Scientist: How does a small protein grip a site made mostly of β-strands, where backbone groups need hydrogen-bond partners and greasy side chains lie among charged ones? The target is a UPAR/Ly6 domain of the bovine urokinase plasminogen activator surface receptor, and the binder is an 80-residue miniprotein.

Target: LRCLQCENTTSCSVEECTPGQDLCRTTVLSVWEGGNEMNVVRKGCTHPDKTNRSMSYRAADQIITLSETVCRSDLCNKPNPGRDATVSRNRY

Starting binder: GYEPEDQEKMFRIIGKYVEPIREVTVNVDEEKEGGKIKRVFVRMKVPYPEDKEDARQALEDIKEDALREFKDIEEVEVEQ

Computed backbone of the complex, before any changes:
Amino acid sequence: LRCLQCENTTSCSVEECTPGQDLCRTTVLSVWEGGNEMNVVRKGCTHPDKTNRSMSYRAADQIITLSETVCRSDLCNKPNPGRDATVSRNRY
Amino acid sequence: GYEPEDQEKMFRIIGKYVEPIREVTVNVDEEKEGGKIKRVFVRMKVPYPEDKEDARQALEDIKEDALREFKDIEEVEVEQ
């Protein structure tokens, strides 16, 4: 299995997964605080015990969201250019 | 904020009990007074009916740990 591997939003390469890693992962962490926004996107190979997850945490003027998605086909965690980023964050 | 340790601790408590649950959505609302977490509301949704009991148990465990670990906390409410 091959997955896109990214440490952050700007540095990506193709990773050949090691035996036992048969899913591709995309993790998006967003932090809103005091009108500032920080986003971290990570991608890579992962183990089959990982699943889709989402979490939001709201406290005063801070909102933290985490979205994890997995998929099982070759290079399936590539960017999806047809999606508006607002849709992926509209509930926060 | 000056409370990242408390928020990180709450994240860790919630994450510990959420980790074994597949396909989960968690929403957390927290209220602070004087820089201390006073009230927390945790809602957990699972898409598969067979996972609902696991979610219920996780919510109870989150509530117990939060009440134990945050001495100034006044209320923890959980909901599926």

Colleague: Every verdict on binding here comes from a prediction of the interface, so structures and outcomes alike are computed rather than measured. The binder's first strand pairs with target residues S54, S56 and R58, while its first helix lies against the target's M55, Y57 and I64.

Scientist: With that as the working design, what does D29→W + E30→N do?

Colleague: Predicted affinity falls sharply. In the binder's first strand, D29 forms a salt bridge with target R58, and E30 hydrogen-bonds to target Y57 and rests against Y57 and A59. The variant cannot be placed reliably. Removing both negative charges beside an arginine may be costly, as may tryptophan's bulk.

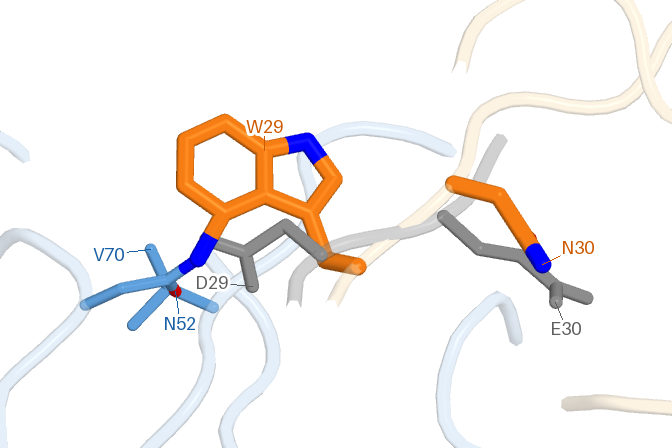
D29→W + E30→N near target N52 and V70, with the old binder laid onto the new pose; old side chains are gray, new ones orange and target residues blue. Each close-up shows one of several predicted models, with close polar atoms joined by dashes; the text counts only contacts that most of the models share.

Scientist: What about F11→Y + V26→I?

Colleague: It lowers predicted affinity. The binder's helical F11 lies against target M55, Y57 and I64, while its strand residue V26 touches M55 and pairs with the S54 and S56 backbone. The new arrangement is uncertain, but an added hydroxyl or a larger branched side chain could disturb this greasy cluster.

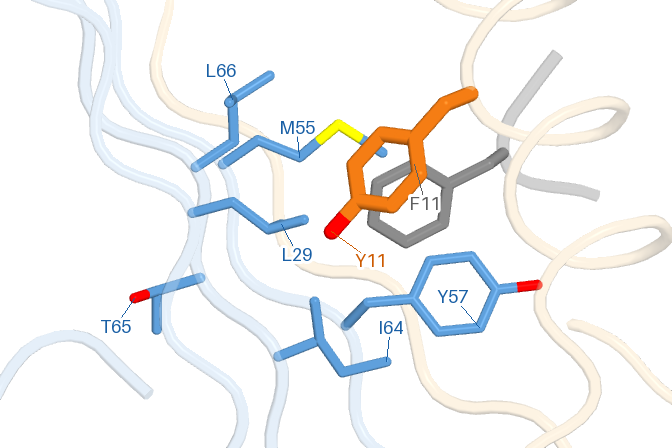
F11→Y among target L29, M55, Y57, I64 and L66.

Scientist: And Q7→N + F41→K?

Colleague: Predicted affinity falls a long way. Binder Q7, in the helix, reaches target Y57, I64 and Q62, which the shorter asparagine might miss. Binder F41, in the second strand, has no lasting target contact, so lysine there might instead unsettle the binder's own fold. Without a dependable pose, both remain guesses.

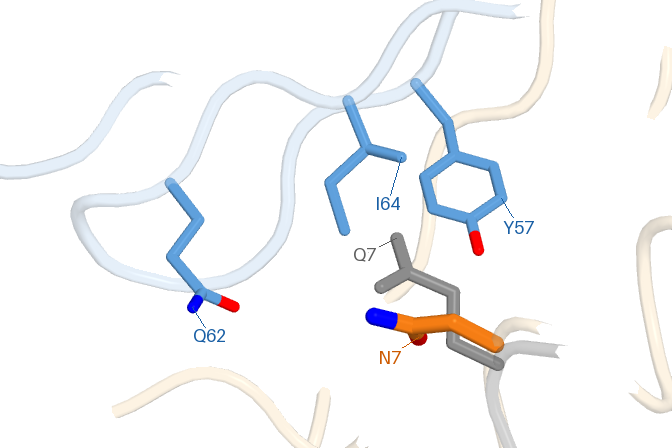
Q7→N beside target Y57, Q62 and I64, with the old binder overlaid on the new pose.

Scientist: How does Q7→E + V24→P fare?

Colleague: Predicted affinity rises, and this becomes the working design. Binder E7 keeps target Y57 but loses Q62 and I64. In the loop before the strand, P24 keeps valine's packing against target R53 and its backbone bond to S54. Hydrogen bonds from binder E19 to R53 and binder T25 to S54 disappear, so the contacts don't explain the gain. Proline may stiffen the loop in a useful shape, though the trial doesn't isolate it.

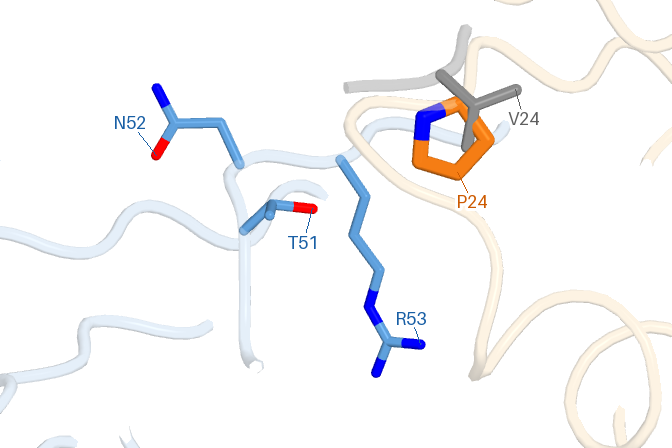
V24→P beside target T51, N52 and R53.

Scientist: On that background, what comes of V26→I + E30→M?

Colleague: A steep fall in predicted affinity. Both binder positions pair with the target's backbone, with V26 against target M55 and E30 against Y57 and A59. No trustworthy pose emerges. Isoleucine at 26 now appears in two losing variants, which suggests limited room, but it never comes alone.

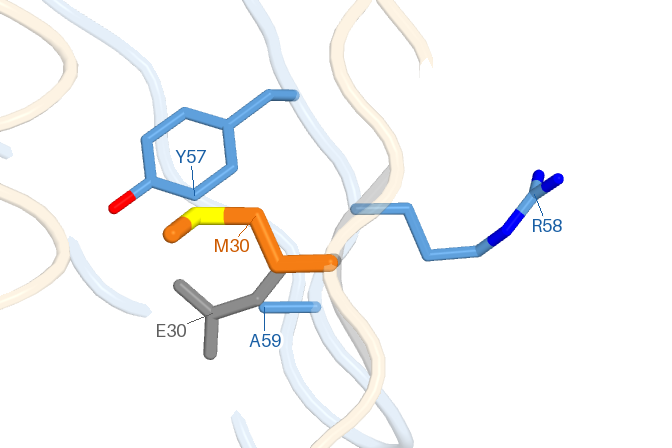
E30→M near target Y57, R58 and A59, with the old binder overlaid on the new pose.

Scientist: What happens with E23→S + P24→M?

Colleague: Predicted affinity falls. In the binder's loop, E23's backbone bond to target T51 gives way to S23 bonds with T51 and N52, and M24 keeps proline's contacts. The helix gains some contacts, but binder F11 loses target L66, and the salt bridges from binder E19 and D29 to target K50 and R58 vanish. A looser loop may shift the whole interface.

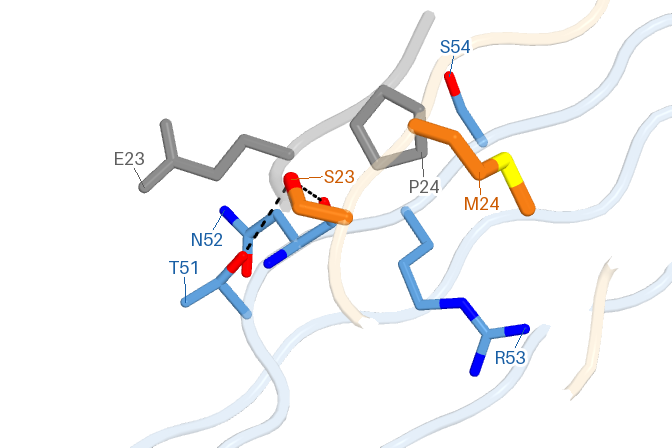
E23→S + P24→M alongside target T51, N52, R53 and S54.

Scientist: And F11→Y + V26→L?

Colleague: Here predicted affinity drops heavily. The binder's F11 and V26 both meet target M55, and their replacements have no reliable placement. Both pairings containing Y11 lose, and the loss is larger with leucine, hinting that shape matters at 26, although the backgrounds also differ.

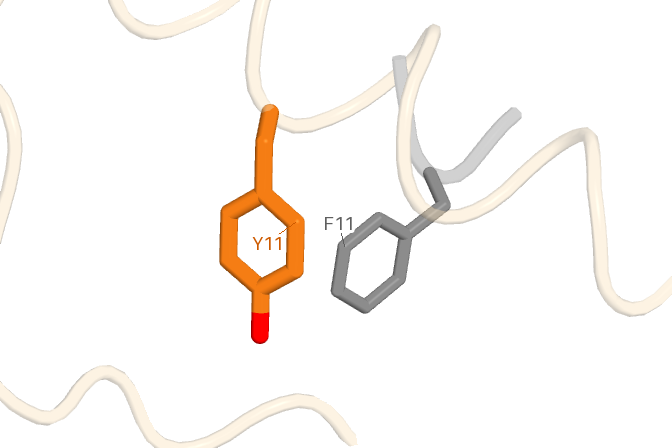
F11→Y with the old binder overlaid on the new pose and no target residue close enough to draw.

Scientist: Where does P24→V + N27→D rank?

Colleague: Far below the working design in predicted affinity. Binder P24 sits against target R53, and N27, in the strand, hydrogen-bonds to target S56. The variant's contacts are unresolved. Valine may relax the loop, while aspartate replaces a neutral amide with a charge that could be costly to shield from water.

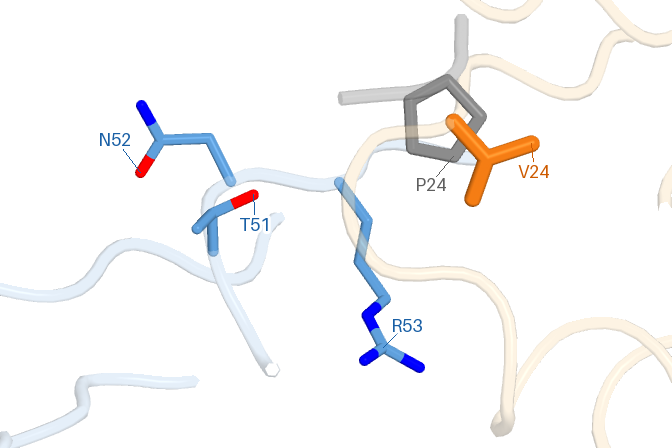
P24→V beside target T51, N52 and R53.

Scientist: What does T25→E + E30→V give?

Colleague: Higher predicted affinity, so both mutations join the working design. Binder position 25 only grazes target S54 either way. V30 gives up the hydrogen bond to target Y57 but keeps the packing against Y57 and A59 and the backbone bond to R58. Binder E7 regains target Q62 and I64, while D29 loses its salt bridge. Valine favors strands and plausibly suits this nonpolar patch, though E25 may contribute.

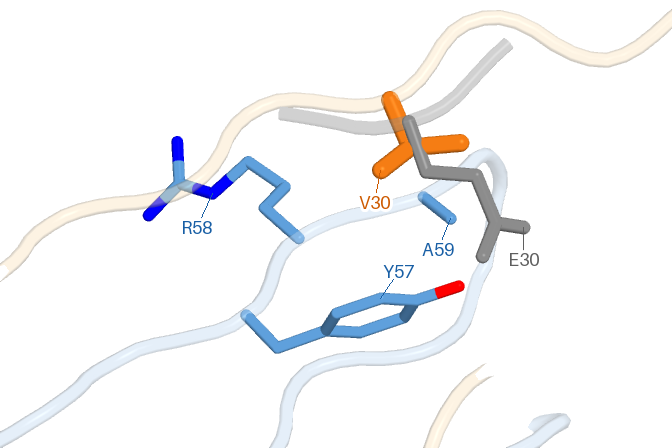
E30→V beside target Y57, R58 and A59.

Scientist: How about I14→L + V18→I + D29→E?

Colleague: Predicted affinity is essentially unchanged, and the working design stays. In the binder's helix, L14 meets target M55 as isoleucine does, and position 18 goes from brushing target R53 to packing against M55. Binder E29, like aspartate, hardly reaches target R58. These conservative swaps seem tolerated together.

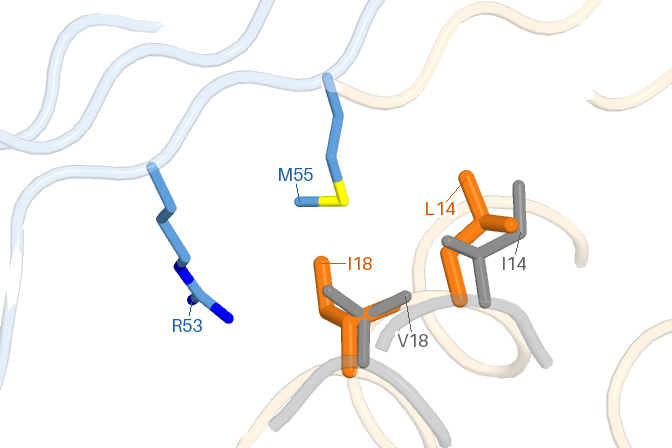
I14→L + V18→I near target R53 and M55.

Scientist: And F11→A + V18→M?

Colleague: That pair brings predicted affinity down. Binder F11 covers target M55, Y57 and I64, whereas alanine scarcely reaches M55. Binder M18 now leans on target R53, and binder Y2 picks up target V31, E33 and Q62, but these additions probably cannot make up for the missing ring.

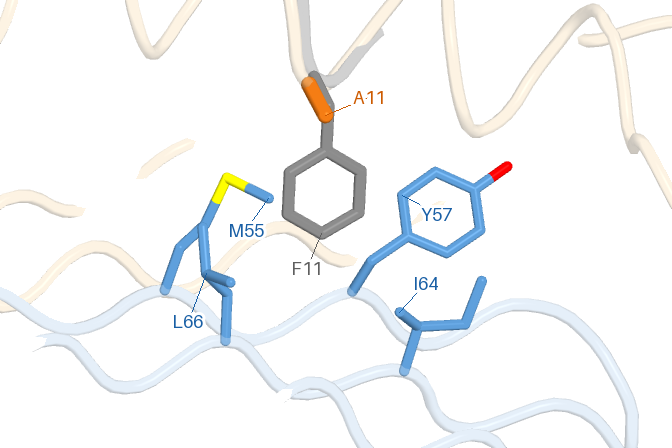
F11→A facing target M55, Y57, I64 and L66.

Scientist: What follows from P24→L + V30→Q?

Colleague: Predicted affinity falls greatly. The binder loses its rigid proline beside target R53 and its compact valine against target Y57 and A59. With no credible pose, I can only infer that longer, more flexible side chains suit one or both sites poorly.

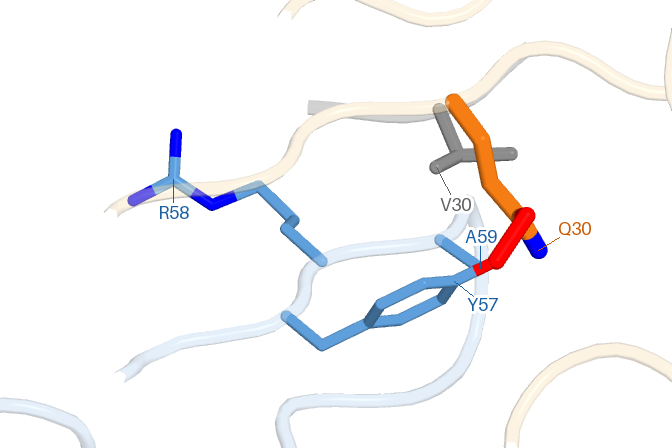
V30→Q beside target Y57, R58 and A59.

Scientist: What about E19→D + D29→M?

Colleague: The fall in predicted affinity is large. The binder's helical E19 makes a salt bridge with target K50 and a backbone hydrogen bond to R53, while binder D29 only skims target R58. The shorter aspartate might miss K50, and methionine removes a charge near R58, but the new geometry is too uncertain to tell.

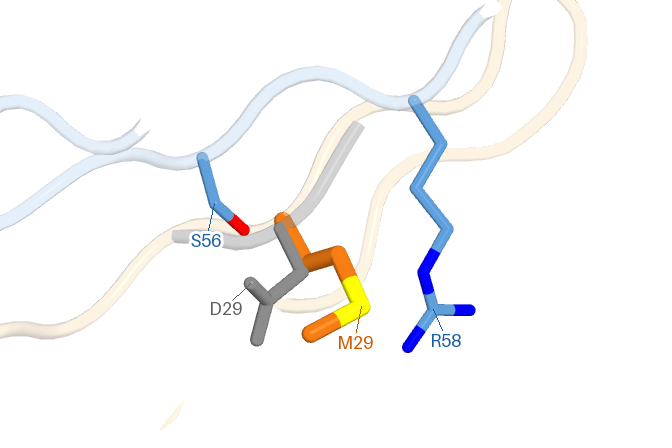
D29→M near target S56 and R58, with the old binder overlaid on the new pose.

Scientist: How does P24→V + N27→D + V30→E compare?

Colleague: Predicted affinity is much lower, although the strand pairing survives. Binder V24 loses the packing against target R53, D27 still bonds to target S56, and E30 restores the bond to target Y57. Binder E23 gains a backbone bond to target N52, while E7 loses Q62 and I64. Lost packing may outweigh the new hydrogen bonds, but no single mutation can be blamed.

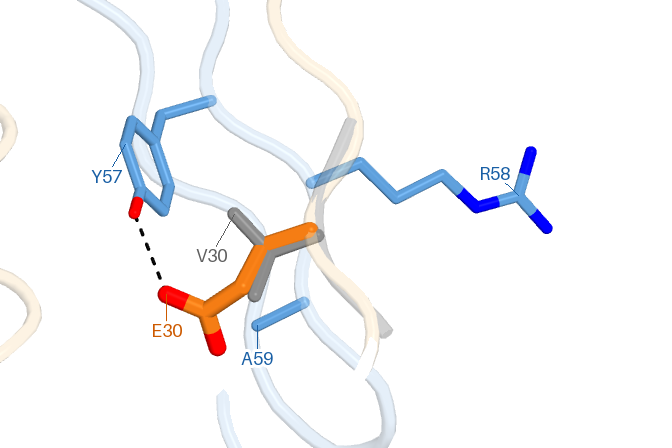
V30→E beside target Y57, R58 and A59.

Scientist: And E3→L + D29→E + D72→S?

Colleague: Predicted affinity rises, and all three enter the working design. In the binder's N-terminal loop, E3 has no stable target contact, whereas L3 settles against target I64. Binder Y2 gains target M38 and V40, and E7 adds a hydrogen bond to target Y57. Binder E29 remains marginal at R58, and loop position 72 still makes no steady contact. A wider hydrophobic patch is the likeliest explanation, though leucine is not tested alone.

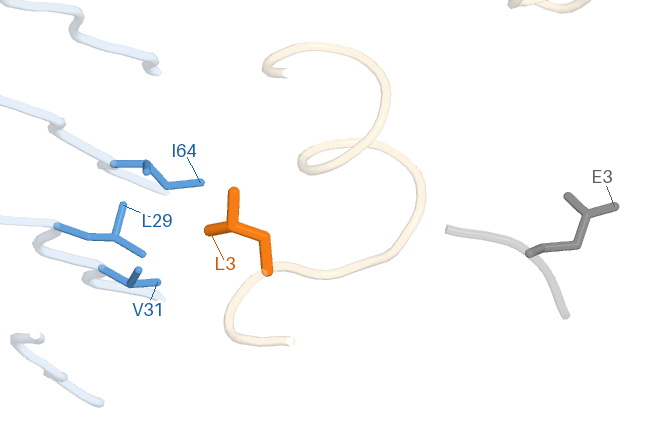
E3→L near target L29, V31 and I64, with the old binder overlaid on the new pose.

Scientist: Which variant ranks highest overall?

Colleague: That one, with predicted affinity far above the start. It carries E3→L + Q7→E + V24→P + T25→E + D29→E + E30→V + D72→S.

Final binder: GYLPEDEEKMFRIIGKYVEPIREPEVNVEVEKEGGKIKRVFVRMKVPYPEDKEDARQALEDIKEDALREFKSIEEVEVEQ

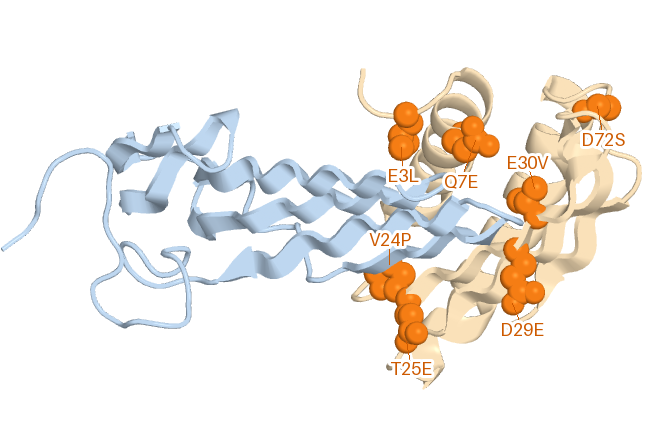
The final complex, with the target pale blue, the binder pale orange and side chains that differ from the start as orange spheres.

Scientist: So what does this target want from a binder?

Colleague: The predictions favor backbone pairing with target S54, S56 and R58, supplied by proline at binder position 24 and compact valines at 26, 28 and 30, with neutral N27 bonding to S56. Alongside, they favor nonpolar cover for target M55, Y57 and I64 from binder M10, F11 and I14, extended by L3 and by Y2, which reaches target L29, M38 and V40. At the edges, binder glutamates 7 and 19 meet target Q62 and K50, respectively.

They disfavor variants that shrink or hydroxylate the binder's F11, enlarge V26, replace P24, put aspartate at 19 or 27, place a large hydrophobic residue at 29, or lengthen V30. Because the mutations come in groups, each of these single-position preferences remains an inference.